# Minibinder design against bacterial holo-[acyl-carrier-protein] synthase

This site on bacterial holo-[acyl-carrier-protein] synthase poses a mixed chemical problem. Aromatic side chains lie among many arginines and lysines, with a few acidic residues nearby. A binder has to cover the nonpolar surface while leaving the charged groups either paired or open to water.

Target sequence: MIEAVGVDIADVERIRKALDRWGDRFVERTFSRRESEYCRKHRDEAVRFAARFAAKEAFVKCMGSARGIPWNEIELVNDRSGKPRIELSETIRAKLQSRKVRRVHVSVSHTAHHAVAFVVFET

Starting binder, 66 residues: SVEAYPKEMITEATDRESSGILVDFLAENAGEVPKELAEEMLAVFEERPNVNHLVVPVLQLIIDEN

A model of the two together, with the target as the first chain:
């Protein structure tokens, strides 16, 4: 059963501004090392960072609040087939278990200018 | 109101577009945002629905700088 849905559109240029202003400090605050290593392999890393932020933002919308949720503990990773999935710290996973959420689904798409992510919490 | 410009930003940044403009302002003016104001903004925006939550890590960075 669907417990929550969230959607987000991230502006690539807004992500680029944050990268320009704070560099590694923004990246380390907002993304895991695994995420940043993936994004930095691409010529336009800002697009890849924007996609990951959109996924985190969509996840937070499913949660209902950003309070107490470290952004870098919501990871967008690709499985062996290249399909994106969300991985969570134990603390965040416990919050989902208390709501009886058993699965988290994600889909992501992007252009040069925007990234969109859709997240579903399934009981 | 006689409140400072930053307090109007809290009141007016109530949707994704206006909070995105706030993100732009914070990135451009980070050094001019007092720590206490950034903390107040963070507490508000963490709970505010349908905003651009990029403002959250940006405010955290500003707090860390001060």
């Amino acid at each position: 059963m669907i417990e929550a849905v969230g959607v987000d559109i991230a502006d690539v240029e807004r992500i680029r501004k944050a990268l320009d202003r704070w560099g590694d400090r923004f990246v380390e605050r907002t993304f895991s090392r695994r995420e940043s290593e993936y994004c930095r392999k691409h010529r336009d890393e800002a697009v890849r960072f924007a996609a990951r932020f959109a996924a985190k933002e969509a996840f937070v919308k499913c949660m209902g609040s950003a309070r107490g949720i470290p952004w870098n503990e919501i990871e967008l990773v690709n499985d062996r087939s290249g399909k994106p999935r969300i991985e969570l710290s134990e603390t965040i996973r416990a919050k989902l278990q208390s709501r009886k959420v058993r699965r988290v689904h994600v889909s992501v798409s992007h252009t040069a200018h925007h990234a969109v992510a859709f997240v579903v919490f399934e009981t | 109101s006689v409140e400072a410009y930053p307090k109007e930003m809290i009141t007016e940044a109530t949707d994704r577009e206006s909070s995105g403009i706030l993100v732009d302002f914070l990135a451009e003016n980070a050094g001019e945002v007092p720590k206490e104001l950034a903390e107040e903004m963070l507490a508000v925006f963490e709970e505010r629905p349908n905003v651009n939550h990029l403002v959250v890590p940006v405010l955290q960075l500003i707090i860390d700088e001060n």

All structures here are computed, and every reported effect comes from a model's assessment of the predicted interface, with nothing measured in the lab.

In the starting model, the binder's second helix runs past the target's Arg14, Lys17 and Trp22, and its third helix meets the target loop from Ser65 to Arg67. Its fourth helix lies against the target's aromatic residues Trp22, Phe26, Phe53 and Trp71. Each variant carries one mutation in the binder and is compared with the running best, initially the starting design. A mutation is carried forward only if it is predicted to improve binding.

Variant 1. Changing glycine 31 to aspartate, in the second helix, leaves predicted binding about the same. The glycine only grazes the target's Arg21, whereas the aspartate forms a salt bridge with it, and the binder's Ala27 picks up contact with the target's Lys17. An ion pair at the edge of an interface may earn little because water already solvates both partners well.

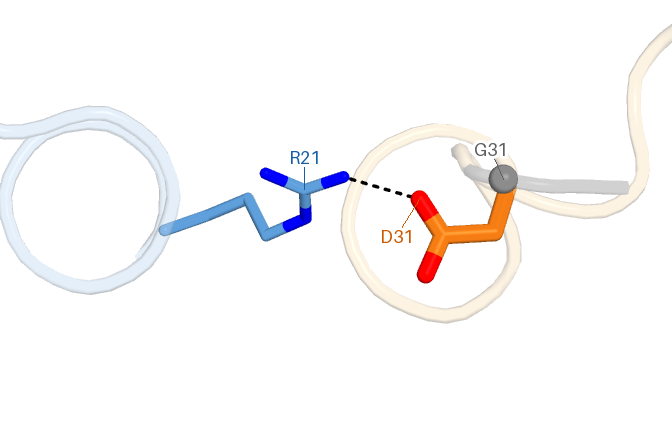
Glycine 31 to aspartate beside the target's Arg21, with the old residue in gray, the new side chain in orange and the target in blue. Dashes in these pictures mark polar contacts in a single prediction; only those that persist from model to model count as bonds in the text.

Variant 2. With alanine 30 changed to methionine, also in the second helix, the design is predicted to bind worse. Alanine rests against the target's Trp22. Methionine keeps that contact and extends to the target's Arg21, which loses its salt bridge to the binder's Glu65. The binder's Pro57 gains contact with the target's Phe26, but the added bulk seems to fit poorly beside Arg21.

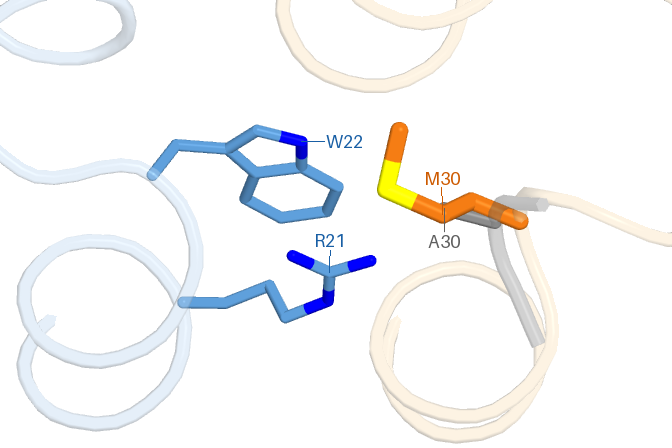
Alanine 30 to methionine, with the target's Arg21 and Trp22.

Variant 3. Proline 57 to histidine, in the fourth helix, has little predicted effect. Like proline, histidine lies against the target's Trp71, and it adds contact with Phe53 and a hydrogen bond to Arg29. Elsewhere the binder makes new contacts with the target's Arg21 and Trp22, but its Glu46 loses hold of the loop from Ser65 to Arg67. The gains and losses may cancel.

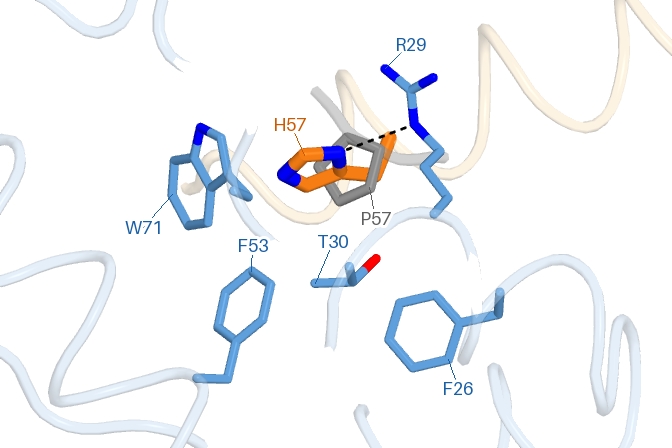
Proline 57 to histidine among the target's Phe26, Arg29, Thr30, Phe53 and Trp71.

Variant 4. Mutating leucine 26 to tyrosine, in the second helix, is predicted to weaken binding. Both side chains only brush the target's Trp22, and the one new contact is between the binder's Pro57 and the target's Phe26. The contacts do not explain the loss. One possibility is that the larger, more polar ring disturbs the binder's own packing.

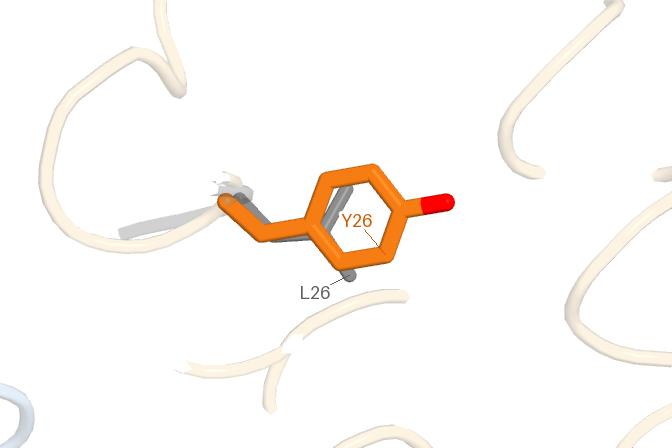
Leucine 26 to tyrosine, with no target residue near enough to be drawn.

Variant 5. Aspartate 24 to tryptophan, in the second helix, brings a large predicted loss. The aspartate forms salt bridges with the target's Arg14 and Lys17. With tryptophan there, the model cannot place the binder reliably, so the new contacts are uncertain. The likely cause is that a bulky, neutral ring replaces a compact acid that suits this positively charged spot.

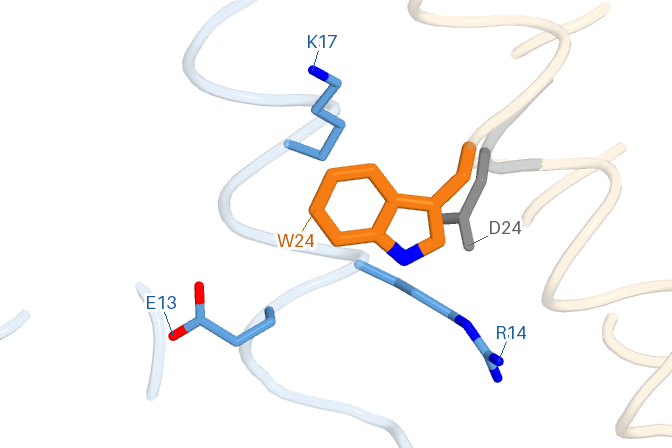
Aspartate 24 to tryptophan near the target's Glu13, Arg14 and Lys17.

Variant 6. The design with alanine 30 changed to valine is expected to be a weaker binder. Like methionine, valine touches the target's Arg21 as well as Trp22, but this time no contact is lost elsewhere. The broken salt bridge in variant 2 therefore cannot explain both results. A long side chain and a short, branched one both do worse than alanine, which suggests that space here is tight.

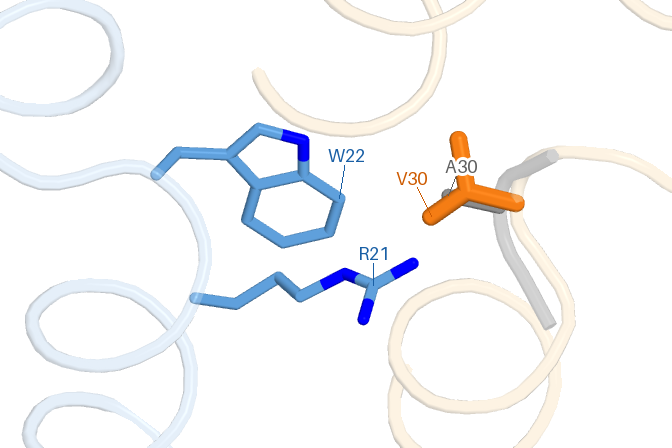
Alanine 30 to valine, with the target's Arg21 and Trp22.

Variant 7. Glutamate 47 to phenylalanine, in the third helix, makes no clear difference to predicted binding. The glutamate hydrogen-bonds to the target's Ser65 and both lies against and pairs with Arg67. Phenylalanine keeps only the packing on Arg67. The binder's Glu46 also lets go of this loop, while its Ile62 reaches the target's Trp22. As in variant 3, polar contacts with the loop appear to be replaceable.

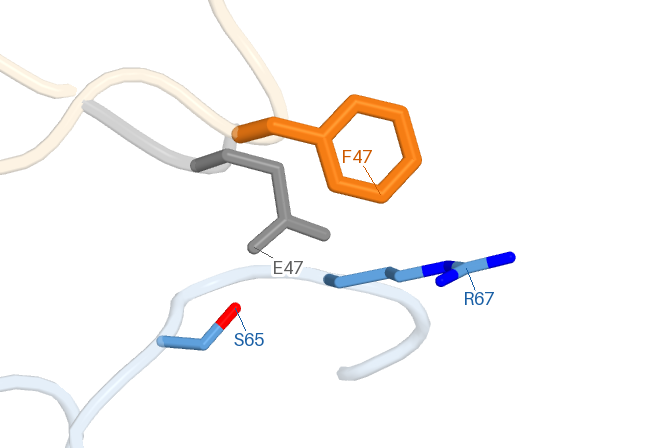
Glutamate 47 to phenylalanine beside the target's Ser65 and Arg67.

Variant 8. Changing asparagine 52 to aspartate, in the loop before the fourth helix, is neutral in the prediction. The asparagine sits at the fringe of the target's Arg14, Phe53 and Glu57, and the aspartate forms a salt bridge with Arg14. The binder's Pro57 gains contact with the target's Phe26, and its Glu46 loses a backbone hydrogen bond to the target's Ser65. Repulsion from the nearby target Glu57 could offset the new ion pair.

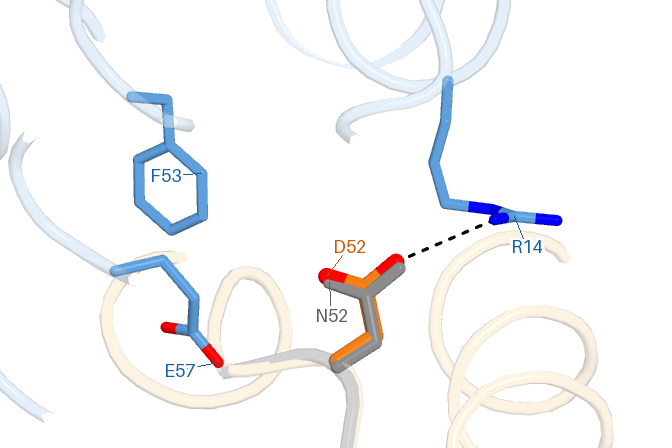
Asparagine 52 to aspartate near the target's Arg14, Phe53 and Glu57.

Variant 9. Alanine 27 to isoleucine, in the second helix, is predicted to strengthen binding. Alanine reaches only the target's Trp22, while isoleucine fits against Lys17, Ala18, Arg21 and Trp22. Lysine and arginine have hydrocarbon stems beneath their charged tips, so this patch offers considerable nonpolar surface. Covering it seems to outweigh the loss of the salt bridge between the binder's Asp24 and the target's Lys17. This variant becomes the running best, and Ile27 is carried forward.

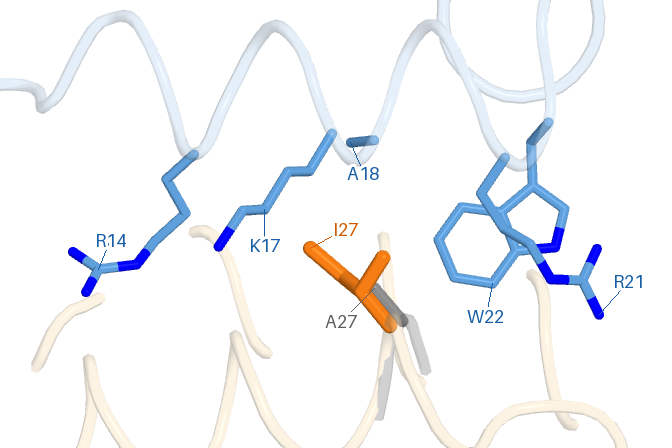
Alanine 27 to isoleucine among the target's Arg14, Lys17, Ala18, Arg21 and Trp22.

Variant 10. With leucine 54 changed to serine, in the fourth helix, the design is predicted to bind far worse. Leucine nestles among the target's Arg14, Ile15, Phe26 and Phe53, and serine retains only Phe53. The binder's His53 and Pro57 find new contacts, but its Val56 comes away from the target's Trp71. A small polar side chain probably leaves this hydrophobic pocket unfilled, removing an anchor of the interface.

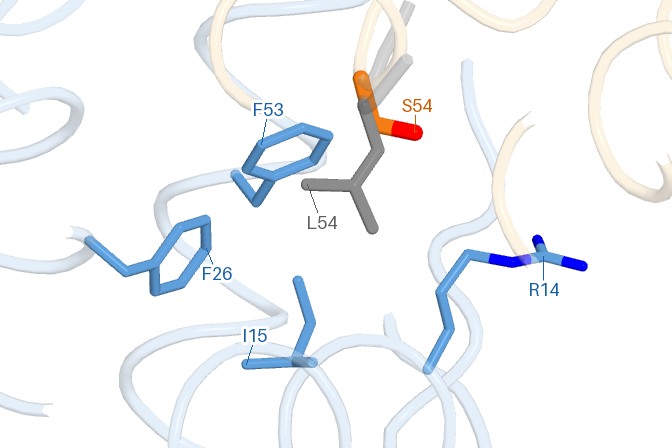
Leucine 54 to serine, with the target's Arg14, Ile15, Phe26 and Phe53.

Variant 11. Mutating aspartate 24 to glutamate gives a predicted loss. In the running best, the aspartate pairs only with the target's Arg14. Glutamate keeps that salt bridge and also lies against the arginine, but the binder's Val23 no longer does. Charge alone is evidently not enough. Together with the tryptophan result, this suggests that the position needs an acid short enough to leave the packing around Arg14 undisturbed.

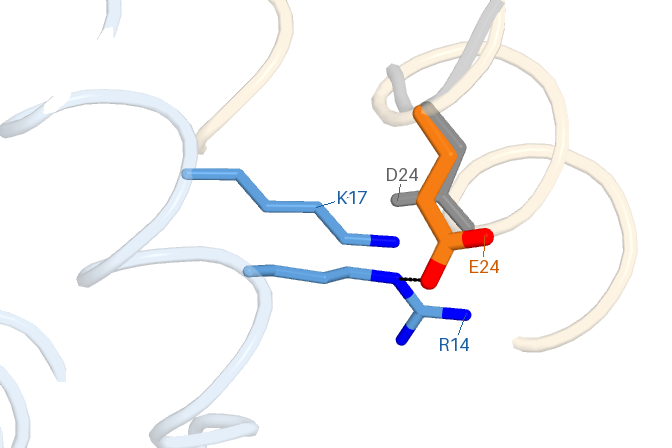
Aspartate 24 to glutamate, with the target's Arg14 and Lys17.

Variant 12. Valine 58 to tyrosine, in the fourth helix, is expected to make a weaker binder. Valine touches the target's Trp22, and tyrosine reaches Phe26 as well. The surrounding contacts rearrange: the binder's Ala30 and Leu61 leave Trp22 and its Gln60 leaves the target's Arg29, while its Val55 meets Trp22 and its Glu28 and Ala30 meet the target's Arg21. The large ring appears to crowd out packing that already fits well.

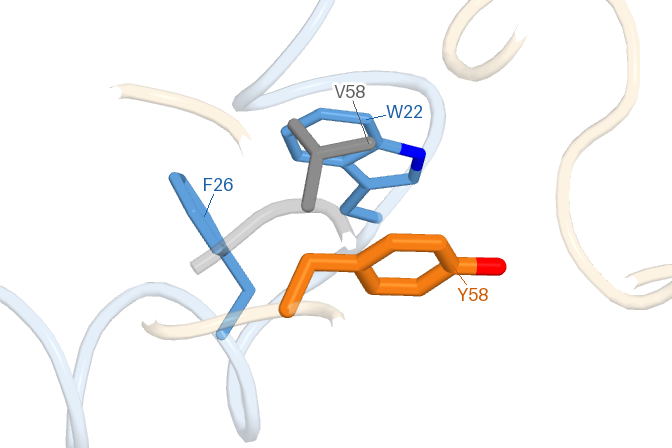
Valine 58 to tyrosine against the target's Trp22 and Phe26.

Variant 13. Isoleucine 21 to valine, in the second helix, leaves predicted binding essentially unchanged. Either residue makes only glancing contact with the target's Arg14, and no other contact changes. The missing methyl group presumably has little role at the interface.

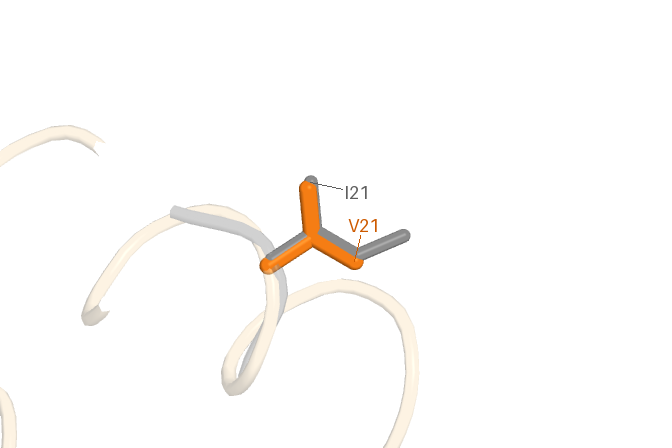
Isoleucine 21 to valine, with no target residue within drawing range.

Variant 14. Changing glutamate 28 to alanine, in the second helix, yields neither a predicted gain nor a loss. This glutamate pairs with the target's Lys17 in the starting design but is only marginally in contact with it in the running best. Alanine has no consistent contact with the target, so the mutation seems to remove little that was in use.

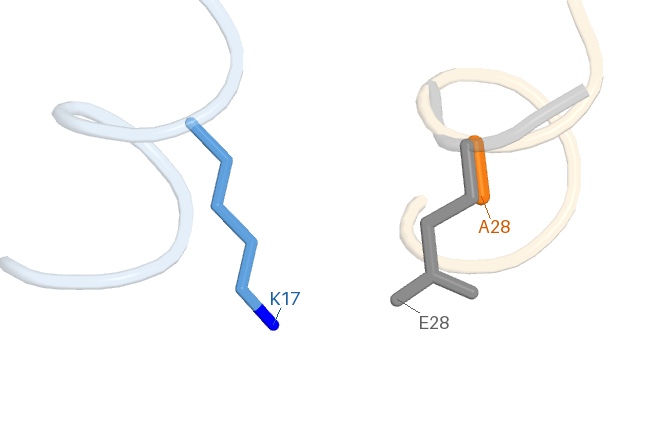
Glutamate 28 to alanine near the target's Lys17.

Variant 15. Valine 56 to proline, in the fourth helix, is predicted to weaken binding greatly. Valine rests on the target's Trp71, while proline makes no lasting target contact. The binder's Pro57 also leaves Trp71, its Glu47 stops packing against the target's Arg67, and its Arg16 loses a hydrogen bond to the backbone of the target's Ile9. Proline lacks a backbone NH, and two prolines in a row may distort the helix, which would account for such widespread losses.

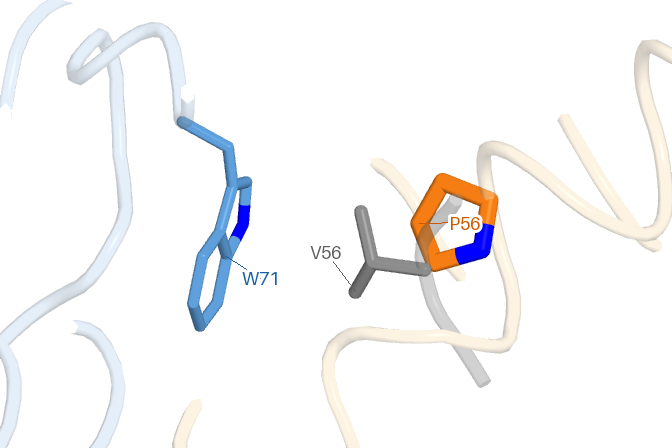
Valine 56 to proline beside the target's Trp71.

Variant 16. With glycine 20 changed to aspartate, in the second helix, the design is predicted to bind better. Glycine offers the target's Arg14 only a backbone hydrogen bond. Aspartate instead lies against the arginine and forms a salt bridge, joining the binder's Asp24 as a second acidic partner. The binder's Arg16 loses its salt bridge to the target's Glu57 and now lies near the like-charged Arg14, but the close-packed new pair apparently more than compensates. This variant becomes the running best, carrying Asp20 forward with Ile27.

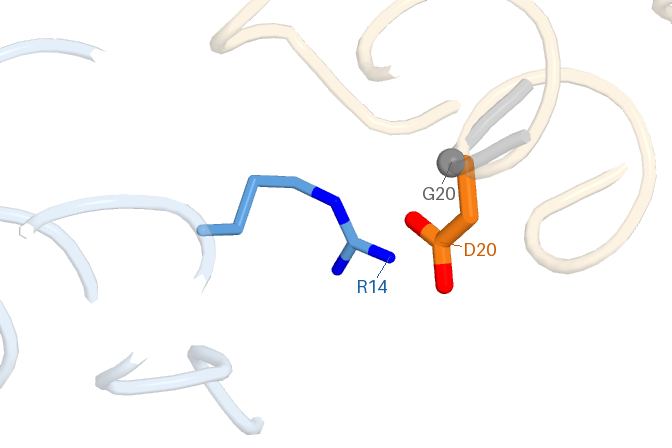
Glycine 20 to aspartate beside the target's Arg14.

Variant 17. Arginine 16 to lysine, in the second helix, is predicted to bind about as well as the running best. The arginine pairs with the target's Asp8 and hydrogen-bonds to the backbone of Ile9, but sits near the positive charges of Arg14 and Lys61. Lysine keeps the hydrogen bond and stays near Arg14, while losing both the salt bridge and the proximity to Lys61. One attraction and one repulsion disappear together and may balance.

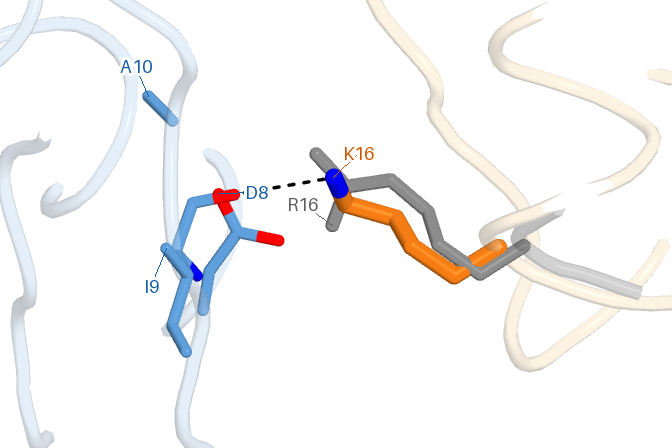
Arginine 16 to lysine, with the target's Asp8, Ile9 and Ala10.

Variant 18. Mutating histidine 53 to leucine, in the fourth helix, produces no appreciable change in predicted binding. Histidine lies against the target's Glu57, Ala66 and Trp71 and hydrogen-bonds to Glu57 through both side chain and backbone. Leucine gives up the side-chain bond and trades Ala66 for the target's Val60. The binder's Glu46, Pro49 and Pro57 gain contacts, and its Ile27 loses the target's Ala18. Nonpolar packing seems able to stand in for the hydrogen bond.

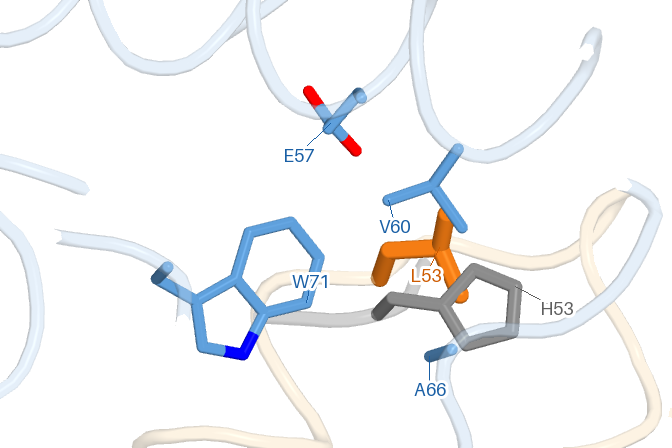
Histidine 53 to leucine among the target's Glu57, Val60, Ala66 and Trp71.

Variant 19. Alanine 43 to aspartate, in the third helix, leaves predicted binding where it was. Alanine scarcely reaches the target's Arg67, whereas aspartate makes a salt bridge and a backbone hydrogen bond with it. The binder's Glu65 also pairs with the target's Arg25. Arg67 already has a partner in the binder's Glu47 and lies in a loop, so a further, probably exposed ion pair may add little.

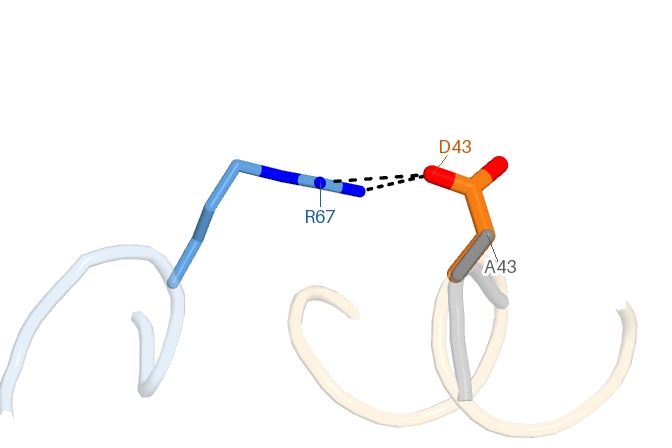
Alanine 43 to aspartate beside the target's Arg67.

The best design overall is variant 16, which differs from the start by alanine 27 to isoleucine and glycine 20 to aspartate. Its interface is modelled with confidence, and it is expected to be a far stronger binder than the starting design.

Final binder: SVEAYPKEMITEATDRESSDILVDFLIENAGEVPKELAEEMLAVFEERPNVNHLVVPVLQLIIDEN

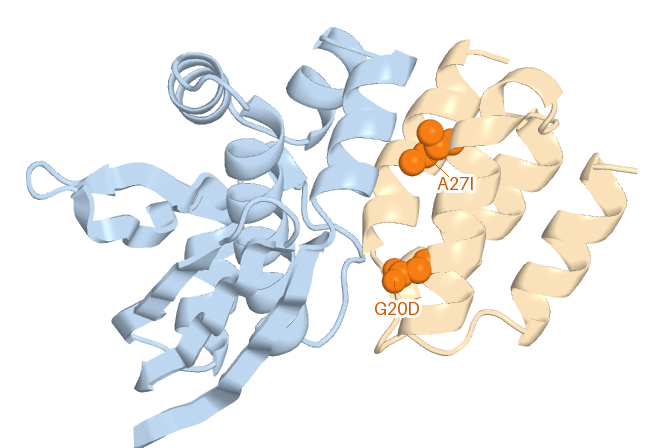
The final complex, with the target in pale blue, the binder in pale orange and the mutated side chains, Asp20 and Ile27, as orange spheres.

For this target, the predictions favor closely fitted nonpolar packing beside short acidic side chains. Binder position 54 needs a hydrophobic residue such as leucine in the pocket formed by the target's Arg14, Ile15, Phe26 and Phe53. Position 27 does better with isoleucine, which covers the target's Lys17, Ala18 and Trp22. Around that tryptophan, alanine at binder position 30 and valine at 58 are preferred to the larger residues tried, and valine at 56 suits the contact with the target's Trp71. Aspartates at binder positions 20 and 24 are the favored partners for the target's Arg14. The binder's Leu61, Asp64 and Glu65 also sit at the modelled interface, but their contributions are untested.

The predictions argue against a small polar residue at binder position 54, proline at 56, tyrosine at 26, and added bulk at 24, 30 or 58. Positions 16, 21, 28, 47, 53 and 57 tolerate the substitutions tried. Adding acids wherever the target is basic is not enough, since new salt bridges from positions 31, 43 and 52 bring no predicted gain. The added charge that the predictions reward, at position 20, both pairs with its target arginine and packs against it.